A histidine on one strand of the target offers a hydrogen-bonding ring among the valines and methionine of a largely nonpolar site. The target is a nuclear transport factor 2 family protein from Microbacteriaceae, possibly a single domain of it, and the binder is a 76-residue minibinder with two helices. All structures and binding outcomes here are computed predictions, not measurements.

Target sequence: MSTATHEIQQVIARYGWALDAHDHDALAALHHEDAEWTFAVGSHVVMGPLRGRDAIIALASTAPDGPPVQQRHVLTNIVVSDTLNGTSRATAYLTLIAAHDATPVIAATGTATFTLRETEGTWSIEMLLISFDNPPLPR

Starting binder: DSEEAKEELIKAAIKMLERMMELYFEMKEEIEERAEESGDPEIIEAYMYYMERFLDYFLKKLVKFLLKMLEKAEKQ

Computed backbone of the complex, before any changes:
């Protein structure tokens, strides 16, 4: 496993941890200042592209009123492409688990597609597409 | 300018809301069709319950996000 592949997997892991911990400073540190973020359900883009690290963190740090629900962004089946000109692409399965009345439930399944850029030995997220499957039948 | 930036943010938020409502009805139509093919009408109710909670969460999140961004535009 290349050093770049290992470091990119760490970025992806820290992304999930930062979201789940509501660590917005850690989340910001993972994004390029000009990062883009897009959210889709099925074949439809629902939100985005949202451009800029500050806007992305503002969205991520915004929660509806009410009791917090602990989430787990589980990123698995990670495939990292070869690096070209300091840029790499990674794809992962995303399983979103949430506690609901103290019982964990699968809130969403889908994929996360990352474009990452290396700057002075540090990899950061340049583009992220979150695509929830949202199958027509709930089974 | 500040007023023009606010107008564009509001237009973008309305467009996002329209896309979410379109998604809701398109998926509802698709699920109704599949439920008829499968003979299991409970699939519709389960899916719509999930989607309504999902939509409610994202609508509230979008409104709060928009208010944050409008506040930032005022302070520039």
């Amino acid at each position: 496993m290349s050093t770049a592949t290992h470091e990119i997997q760490q970025v992806i892991a820290r992304y999930g941890w930062a979201l789940d911990a509501h660590d917005h400073d850690a989340l910001a540190a993972l994004h390029h200042e000009d990062a883009e973020w897009t959210f889709a359900v099925g074949s439809h883009v629902v939100m985005g592209p949202l451009r800029g690290r500050d806007a992305i963190i503002a969205l991520a740090s915004t929660a509806p009123d009410g009791p917090p629900v602990q989430q787990r962004h589980v990123l698995t089946n990670i495939v990292v492409s070869d690096t070209l000109n300091g840029t790499s692409r990674a794809t992962a399965y995303l399983t979103l688990i949430a506690a609901h009345d103290a019982t964990p439930v699968i809130a969403a399944t889908g994929t996360a597609t990352f474009t990452l850029r290396e700057t002075e030995g540090t990899w950061s997220i340049e583009m992220l597409l979150i695509s929830f499957d949202n199958p027509p039948l709930p089974r | 300018d500040s007023e023009e930036a606010k107008e564009e943010l509001i237009k973008a938020a309305i467009k996002m809301l329209e896309r979410m409502m379109e998604l809701y009805f398109e998926m509802k139509e698709e699920i109704e069709e599949r439920a008829e093919e499968s003979g299991d009408p409970e699939i519709i109710e389960a899916y719509m319950y999930y989607m309504e909670r999902f939509l409610d969460y994202f609508l509230k999140k979008l409104v709060k996000f928009l208010l944050k961004m409008l506040e930032k535009a005022e302070k520039q």

At the start, binder helix 1 lies against the target's Val41, Val46 and that histidine, His44. Helix 2 covers the target's Phe39, Met47 and Leu50 and runs a row of lysines along Leu59 to Asp65. A proline-rich target loop, Asp133 to Arg139, also borders the site. Each variant is built on, and compared with, the best design so far, called the baseline.

## Variant 1: D40Y

Asp40, in the loop between the binder's helices, has no lasting contact with the target. With D40Y, the design is likely a poorer binder than the baseline and is set aside. The variant cannot be placed reliably, so contacts offer no explanation. Aspartates often cap the start of a helix, and tyrosine may fail in that role.

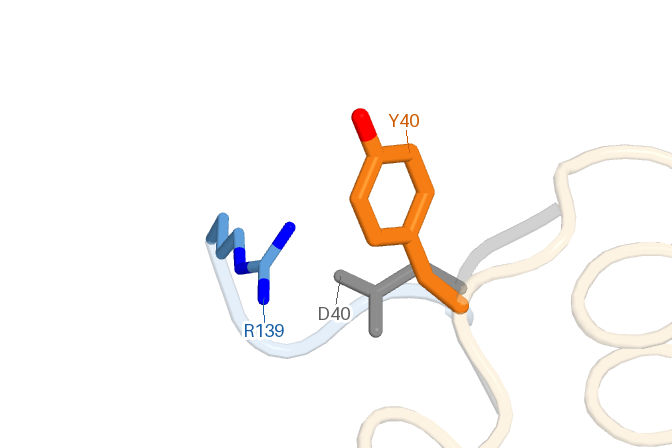
D40Y near target Arg139, overlaid on the baseline pose, with the old side chain gray, the new one orange and target residues blue. Here and below, any dashes link polar atoms that lie close in one sampled model; the text counts only contacts that most of the models share.

## Variant 2: A46I+F54Y

Both replacements are in binder helix 2, where Ala46 makes no steady contact and Phe54 rests on the target's Phe39. With this pair, recognition of the target is predicted to deteriorate sharply, and the baseline stays. No dependable pose emerges. A tyrosine hydroxyl could be costly in a nonpolar spot, or the branched isoleucine could strain the helix, but the two effects cannot be separated.

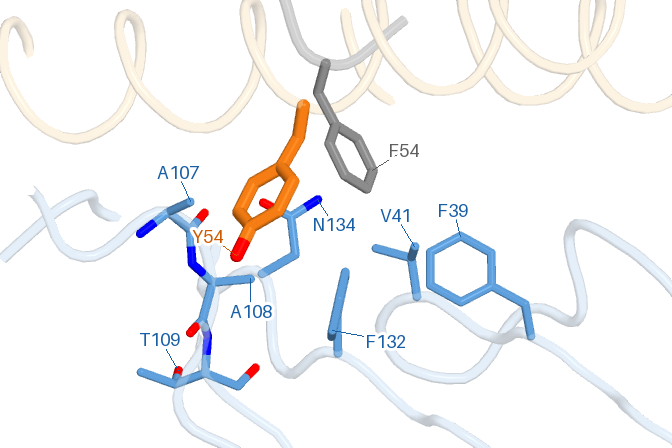
F54Y overlaid on the baseline pose, near target Phe39, Val41, Phe132 and Asn134.

## Variant 3: R34F+Y50L

Arg34 of binder helix 1 has no regular target partner, and Tyr50 of helix 2 only grazes the target's Ala107. The R34F+Y50L variant is expected to bind less tightly than the baseline and is dropped. Its placement is uncertain, and the weak original contacts do not account for the loss.

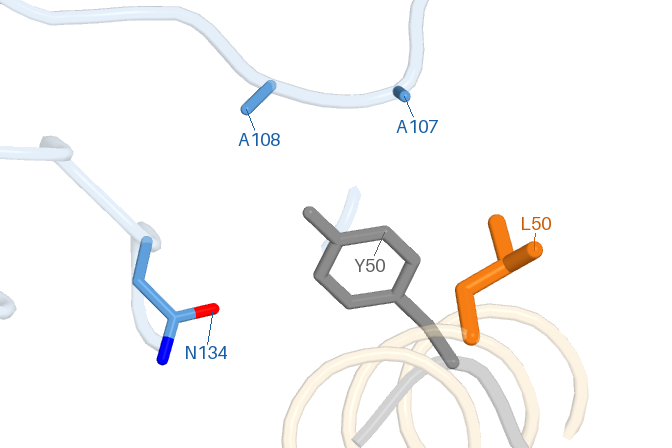
Y50L overlaid on the baseline pose, beside target Ala107, Ala108 and Asn134.

## Variant 4: L23F

Leu23, midway along binder helix 1, sits against the target's Val41, His44 and Val46. The modelled effect of L23F is improved engagement, and it becomes the baseline.

Phe23 keeps those partners and reaches the target's Pro135, while binder Met16 comes to rest on target Leu50. The broad, flat ring probably covers the valines and histidine more fully than leucine does.

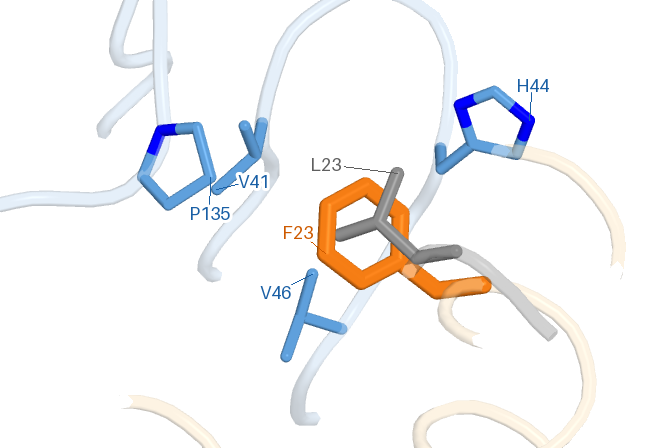
L23F among target Val41, His44, Val46 and Pro135.

## Variant 5: M16R+K68I

Met16 of binder helix 1 lies on the target's Met47 and Leu50. Lys68 of helix 2 hydrogen-bonds to target Ser61, Thr62 and the backbone of Ala58. The predicted outcome of M16R+K68I is a large gain of affinity, and both replacements are carried forward.

Arg16 keeps only Met47, and Ile68 merely brushes Ala58 and Thr62. The new contacts appear elsewhere on helix 1: Arg19 moves its hydrogen bond from the backbone of target Gly48 to that of Val45, Met27 settles against target His44, and Glu30 hydrogen-bonds to the same histidine. Better seating of the helix along this strand may explain the gain, though neither replacement can be credited alone.

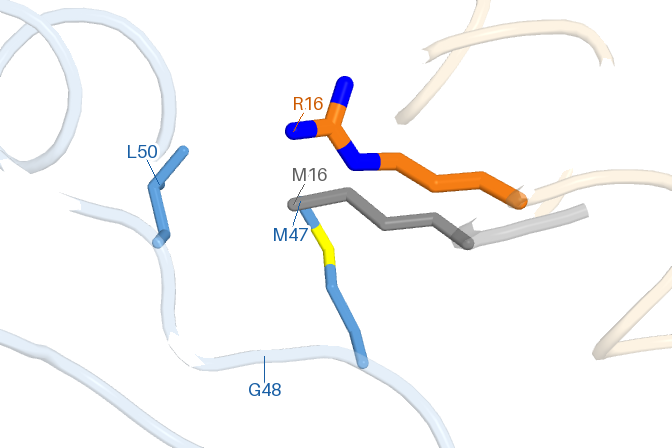
M16R beside target Met47, Gly48 and Leu50.

## Variant 6: A12L

Ala12, early in binder helix 1, has no sustained contact with the target. A12L likely makes a far poorer binder than the baseline and is not kept. The complex is too uncertain to interpret. One possibility is that the larger side chain disturbs how the binder's own helices fit together.

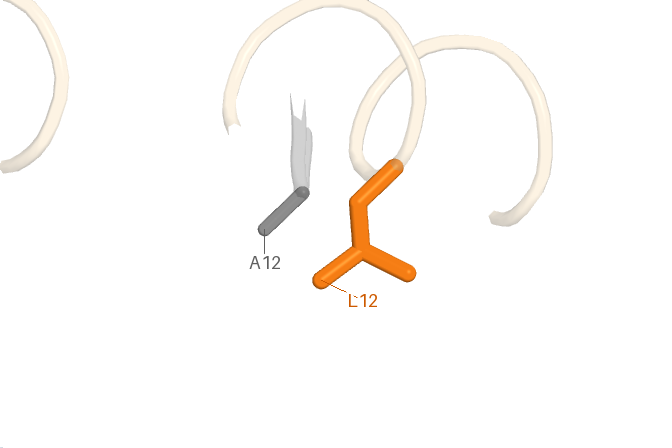
A12L, with no target residue close enough to be drawn.

## Variant 7: E26M

Glu26 of binder helix 1 both leans on the target's His44 and hydrogen-bonds to it. If E26M is made, recognition is expected to deteriorate severely, so the glutamate stays. The variant has no trustworthy pose. Methionine has a similar reach but no carboxylate, which suggests that the histidine needs a polar partner here.

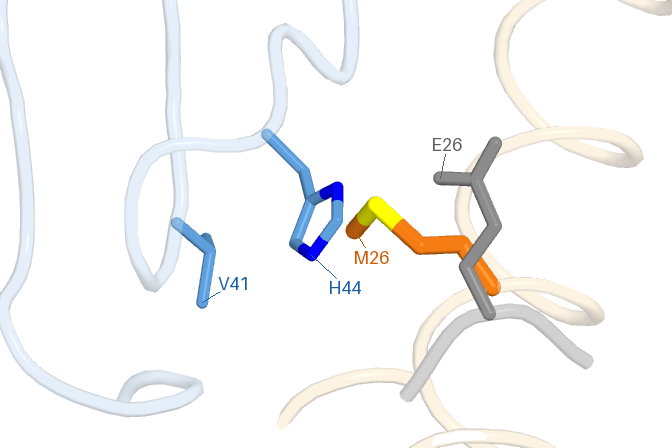
E26M overlaid on the baseline pose, next to target Val41 and His44.

## Variant 8: E7I+R19N

In binder helix 1, Glu7 makes no steady target contact, while Arg19 hydrogen-bonds to the backbone of target Val45. The E7I+R19N variant is predicted to bind much less tightly than the baseline and is discarded. The binder adopts a different pose, with neither new residue holding on to the target. The missing backbone bond is a plausible cause, but this pair alone cannot establish it.

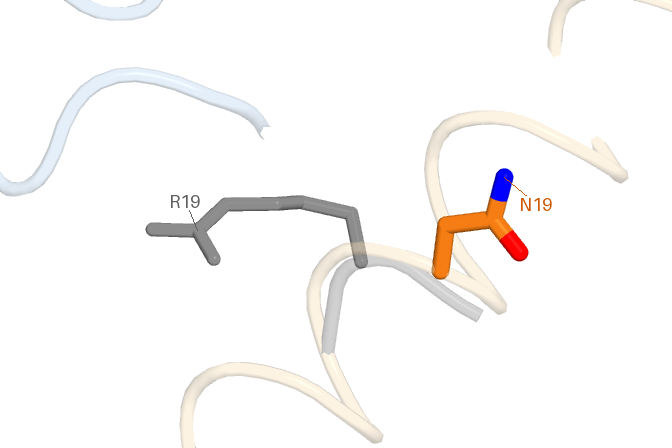
R19N with the baseline binder overlaid on the new pose, and no target residue near enough to draw.

## Variant 9: R19N

Here the binder's Arg19, the partner of the target's Val45 backbone, is replaced on its own. The computed effect of R19N is greatly reduced engagement, and the baseline stands.

Asn19 hardly reaches Val45, and binder Glu30 loses its hydrogen bond to target His44. Asparagine can donate hydrogen bonds but is probably too short to make this one. R19N is therefore enough for a large predicted loss without E7I.

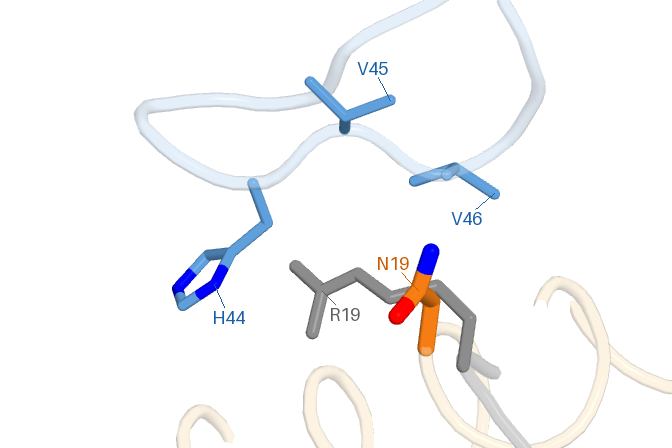
R19N facing target His44, Val45 and Val46.

## Variant 10: F23V

The binder's Phe23 covers target Val41, His44 and Val46. For F23V, the prediction is a large loss of affinity, and phenylalanine is retained.

Val23 touches only His44, and the pose shifts. Binder Met27 now meets target Val41, and Ile43 and Tyr47 meet target Pro138. Meanwhile Arg19 and Glu26 lose their hydrogen bonds to the strand, and Tyr50 leaves target Leu137. Valine seems too small to fill the patch and keep the neighboring polar groups aligned.

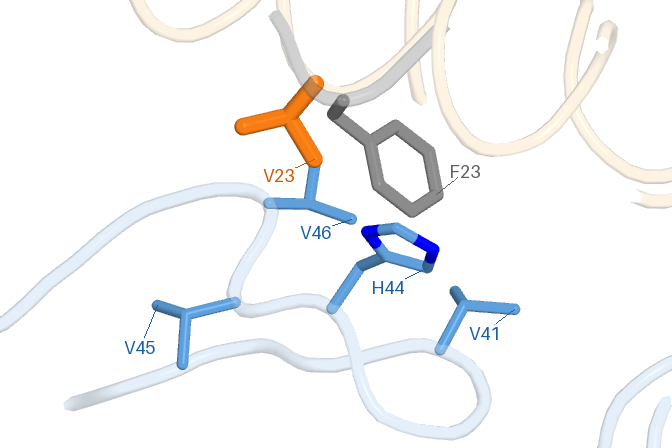
F23V opposite target Val41, His44, Val45 and Val46.

## Variant 11: R16W+Y50G

Arg16 of binder helix 1 rests on the target's Met47, and Tyr50 of helix 2 on its Leu137. With R16W+Y50G, the design is likely a much poorer binder than the baseline, and neither replacement is adopted.

Trp16 spreads over target Met47, Gly48 and Leu50, while Gly50 just skims Pro138. Binder Phe23 gains target Pro135, and Lys60 forms a salt bridge with target Asp65. However, Arg19 lets go of the Val45 backbone, and both Met27 and Glu30 leave His44. Tryptophan may push helix 1 out of position, or glycine may weaken helix 2. Either way, the added contacts do not compensate.

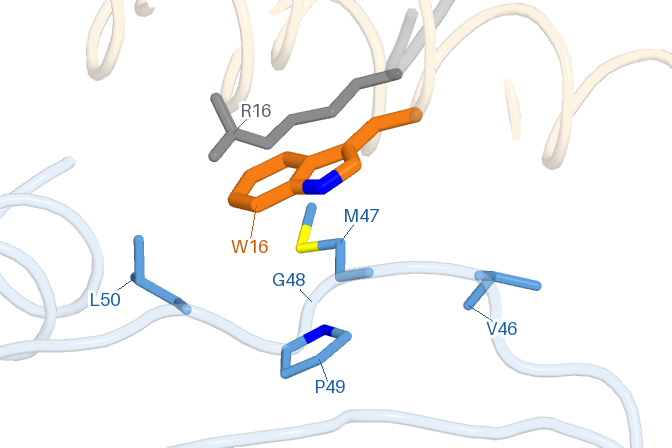
R16W alongside the target stretch from Val46 to Leu50.

## Variant 12: R19W

This replacement returns to binder Arg19 and its hydrogen bond to the target's Val45 backbone. With R19W, recognition is predicted to deteriorate greatly, and arginine stays. No reliable placement is found. Since both a small amide and a bulky ring fare badly here, the position probably needs a long, flexible hydrogen-bond donor.

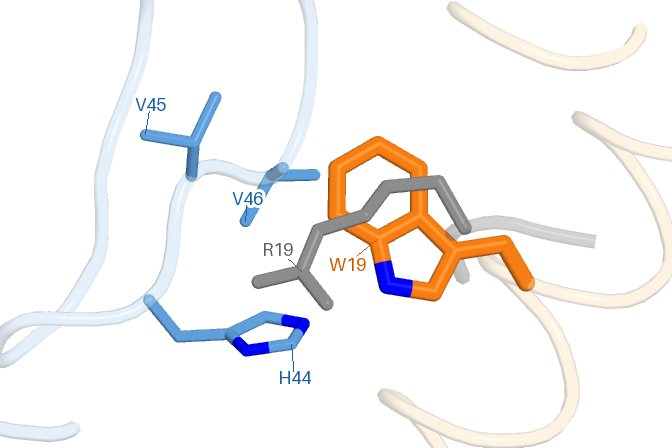
R19W near target His44, Val45 and Val46.

## Variant 13: F23H+M69S

Binder Phe23 lies on target Val41, His44 and Val46, and Met69, late in helix 2, lies on target Ala55. The F23H+M69S variant is expected to bind far less tightly than the baseline and is left behind. Its pose is unresolved. Each replacement puts a smaller, more polar group at a nonpolar contact, so either could be responsible.

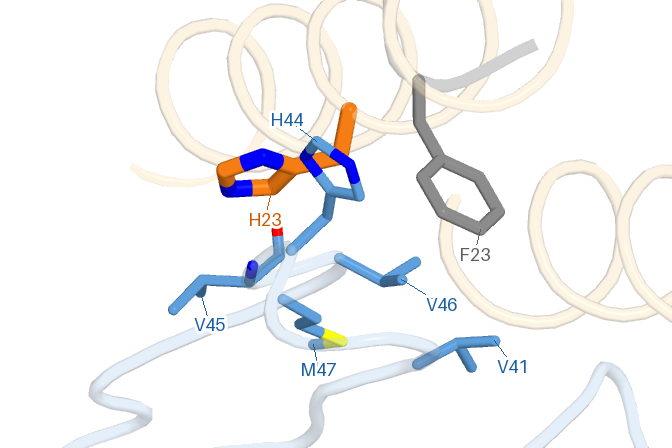
F23H overlaid on the baseline pose, near target Val41, His44, Val46 and Met47.

## Variant 14: M20L+Y50R

Met20 of binder helix 1 contacts the target's Val46, and Tyr50 of helix 2 contacts its Leu137. The modelled effect of M20L+Y50R is improved engagement, and the pair enters the baseline.

Leu20 touches Val46 only lightly, but binder Phe54 now reaches that valine. Arg50 still lies along Leu137 and adds a hydrogen bond to the backbone of target Pro135. Binder Arg34 also bonds to target Asn134, while Tyr47 loses Pro135. Proline-rich loops often have free backbone carbonyls, which arginine suits well. That may underlie the gain, although M20L could contribute too.

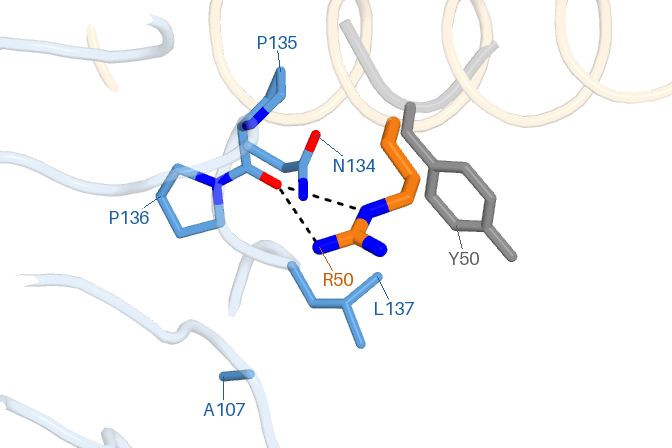
Y50R beside target Ala107 and the loop from Asn134 to Leu137.

## Variant 15: F23L+M51E

Binder Phe23 sits on target Val41, His44 and Val46, and Met51 of helix 2 sits on target Pro135. The predicted outcome of F23L+M51E is a steep loss of affinity, so the baseline is unchanged. The variant cannot be positioned with confidence. Leucine was already less favored than phenylalanine at position 23, and a charge against the proline ring may add to the cost, but their shares are unknown.

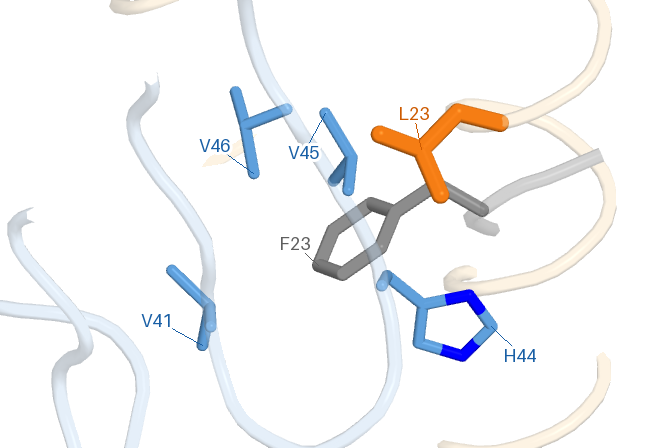
F23L near target Val41, His44, Val45 and Val46.

## Variant 16: Y57F+K61L

In binder helix 2, Tyr57 touches the target's Pro64 and Pro138. Lys61 lies along target Leu59 and hydrogen-bonds to its backbone and to Thr62. With Y57F+K61L, the design is likely on par with the baseline, which is kept.

Phe57 retains both prolines and adds target Arg139, while Leu61 makes nonpolar contact with Thr62 and Pro64. Binder Tyr47 regains target Pro135 and Ile68 settles on Thr62, but Arg34 loses Asn134 and Phe65 loses Ala55. The new packing may roughly offset the lost contacts.

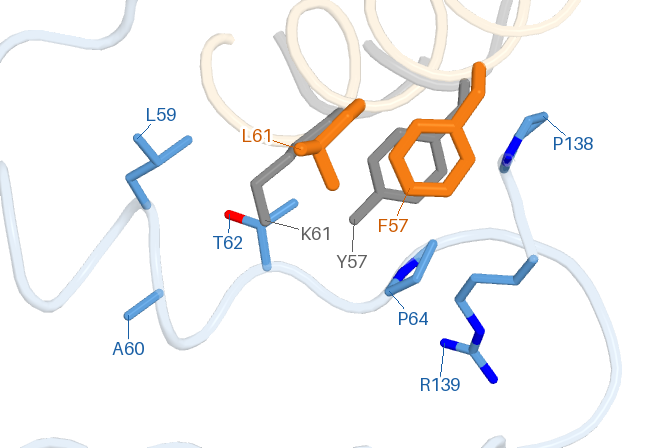
Y57F+K61L near target Leu59, Thr62, Pro64, Pro138 and Arg139.

## The best design

Variant 14 is the best overall, carrying M16R+M20L+L23F+Y50R+K68I. Its modelled interface is confident, and it is predicted to bind far better than the starting design.

Final binder: DSEEAKEELIKAAIKRLERLMEFYFEMKEEIEERAEESGDPEIIEAYMYRMERFLDYFLKKLVKFLLIMLEKAEKQ

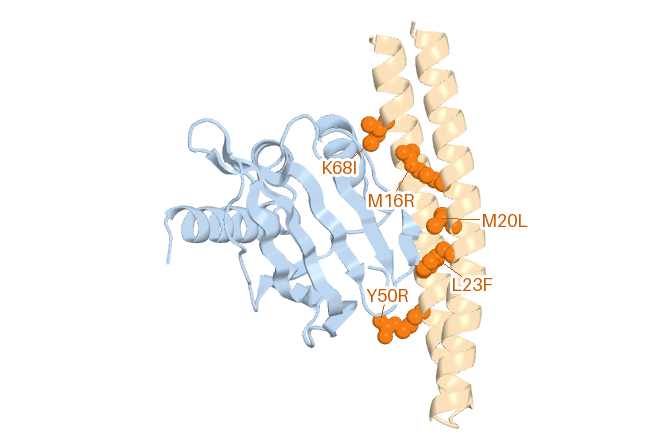
The final complex, with the target pale blue, the binder pale orange and side chains that differ from the start as orange spheres.

## What this target wants

The predictions favor a binder anchored on the target strand around His44. The clearest preferences are phenylalanine at binder position 23 over Val41, His44 and Val46, arginine at 19 to reach the Val45 backbone, and glutamate at 26 to bond with His44. Binder Glu30 also bonds to the histidine but was never replaced.

On helix 2, the favored design sets Phe54, Phe58 and Phe65 against the nonpolar surface formed by target Phe39, Val46, Met47, Leu50 and Leu59. It meets the proline-rich loop with hydrogen bonds from Arg34 and Arg50 and nonpolar contact from Met51, while Lys64 pairs with target Asp65. Arg16 with Ile68, and Leu20 with Arg50, are supported only as pairs. Positions 57 and 61 tolerate a joint change to phenylalanine and leucine.

The predictions argue against a smaller side chain at 23, asparagine or tryptophan at 19, and loss of the carboxylate at 26. They also disfavor leucine at 12 and tyrosine at 40, even though the original residues make no steady contact. Extra contacts elsewhere are not expected to make up for loosening the hold on His44 and Val45.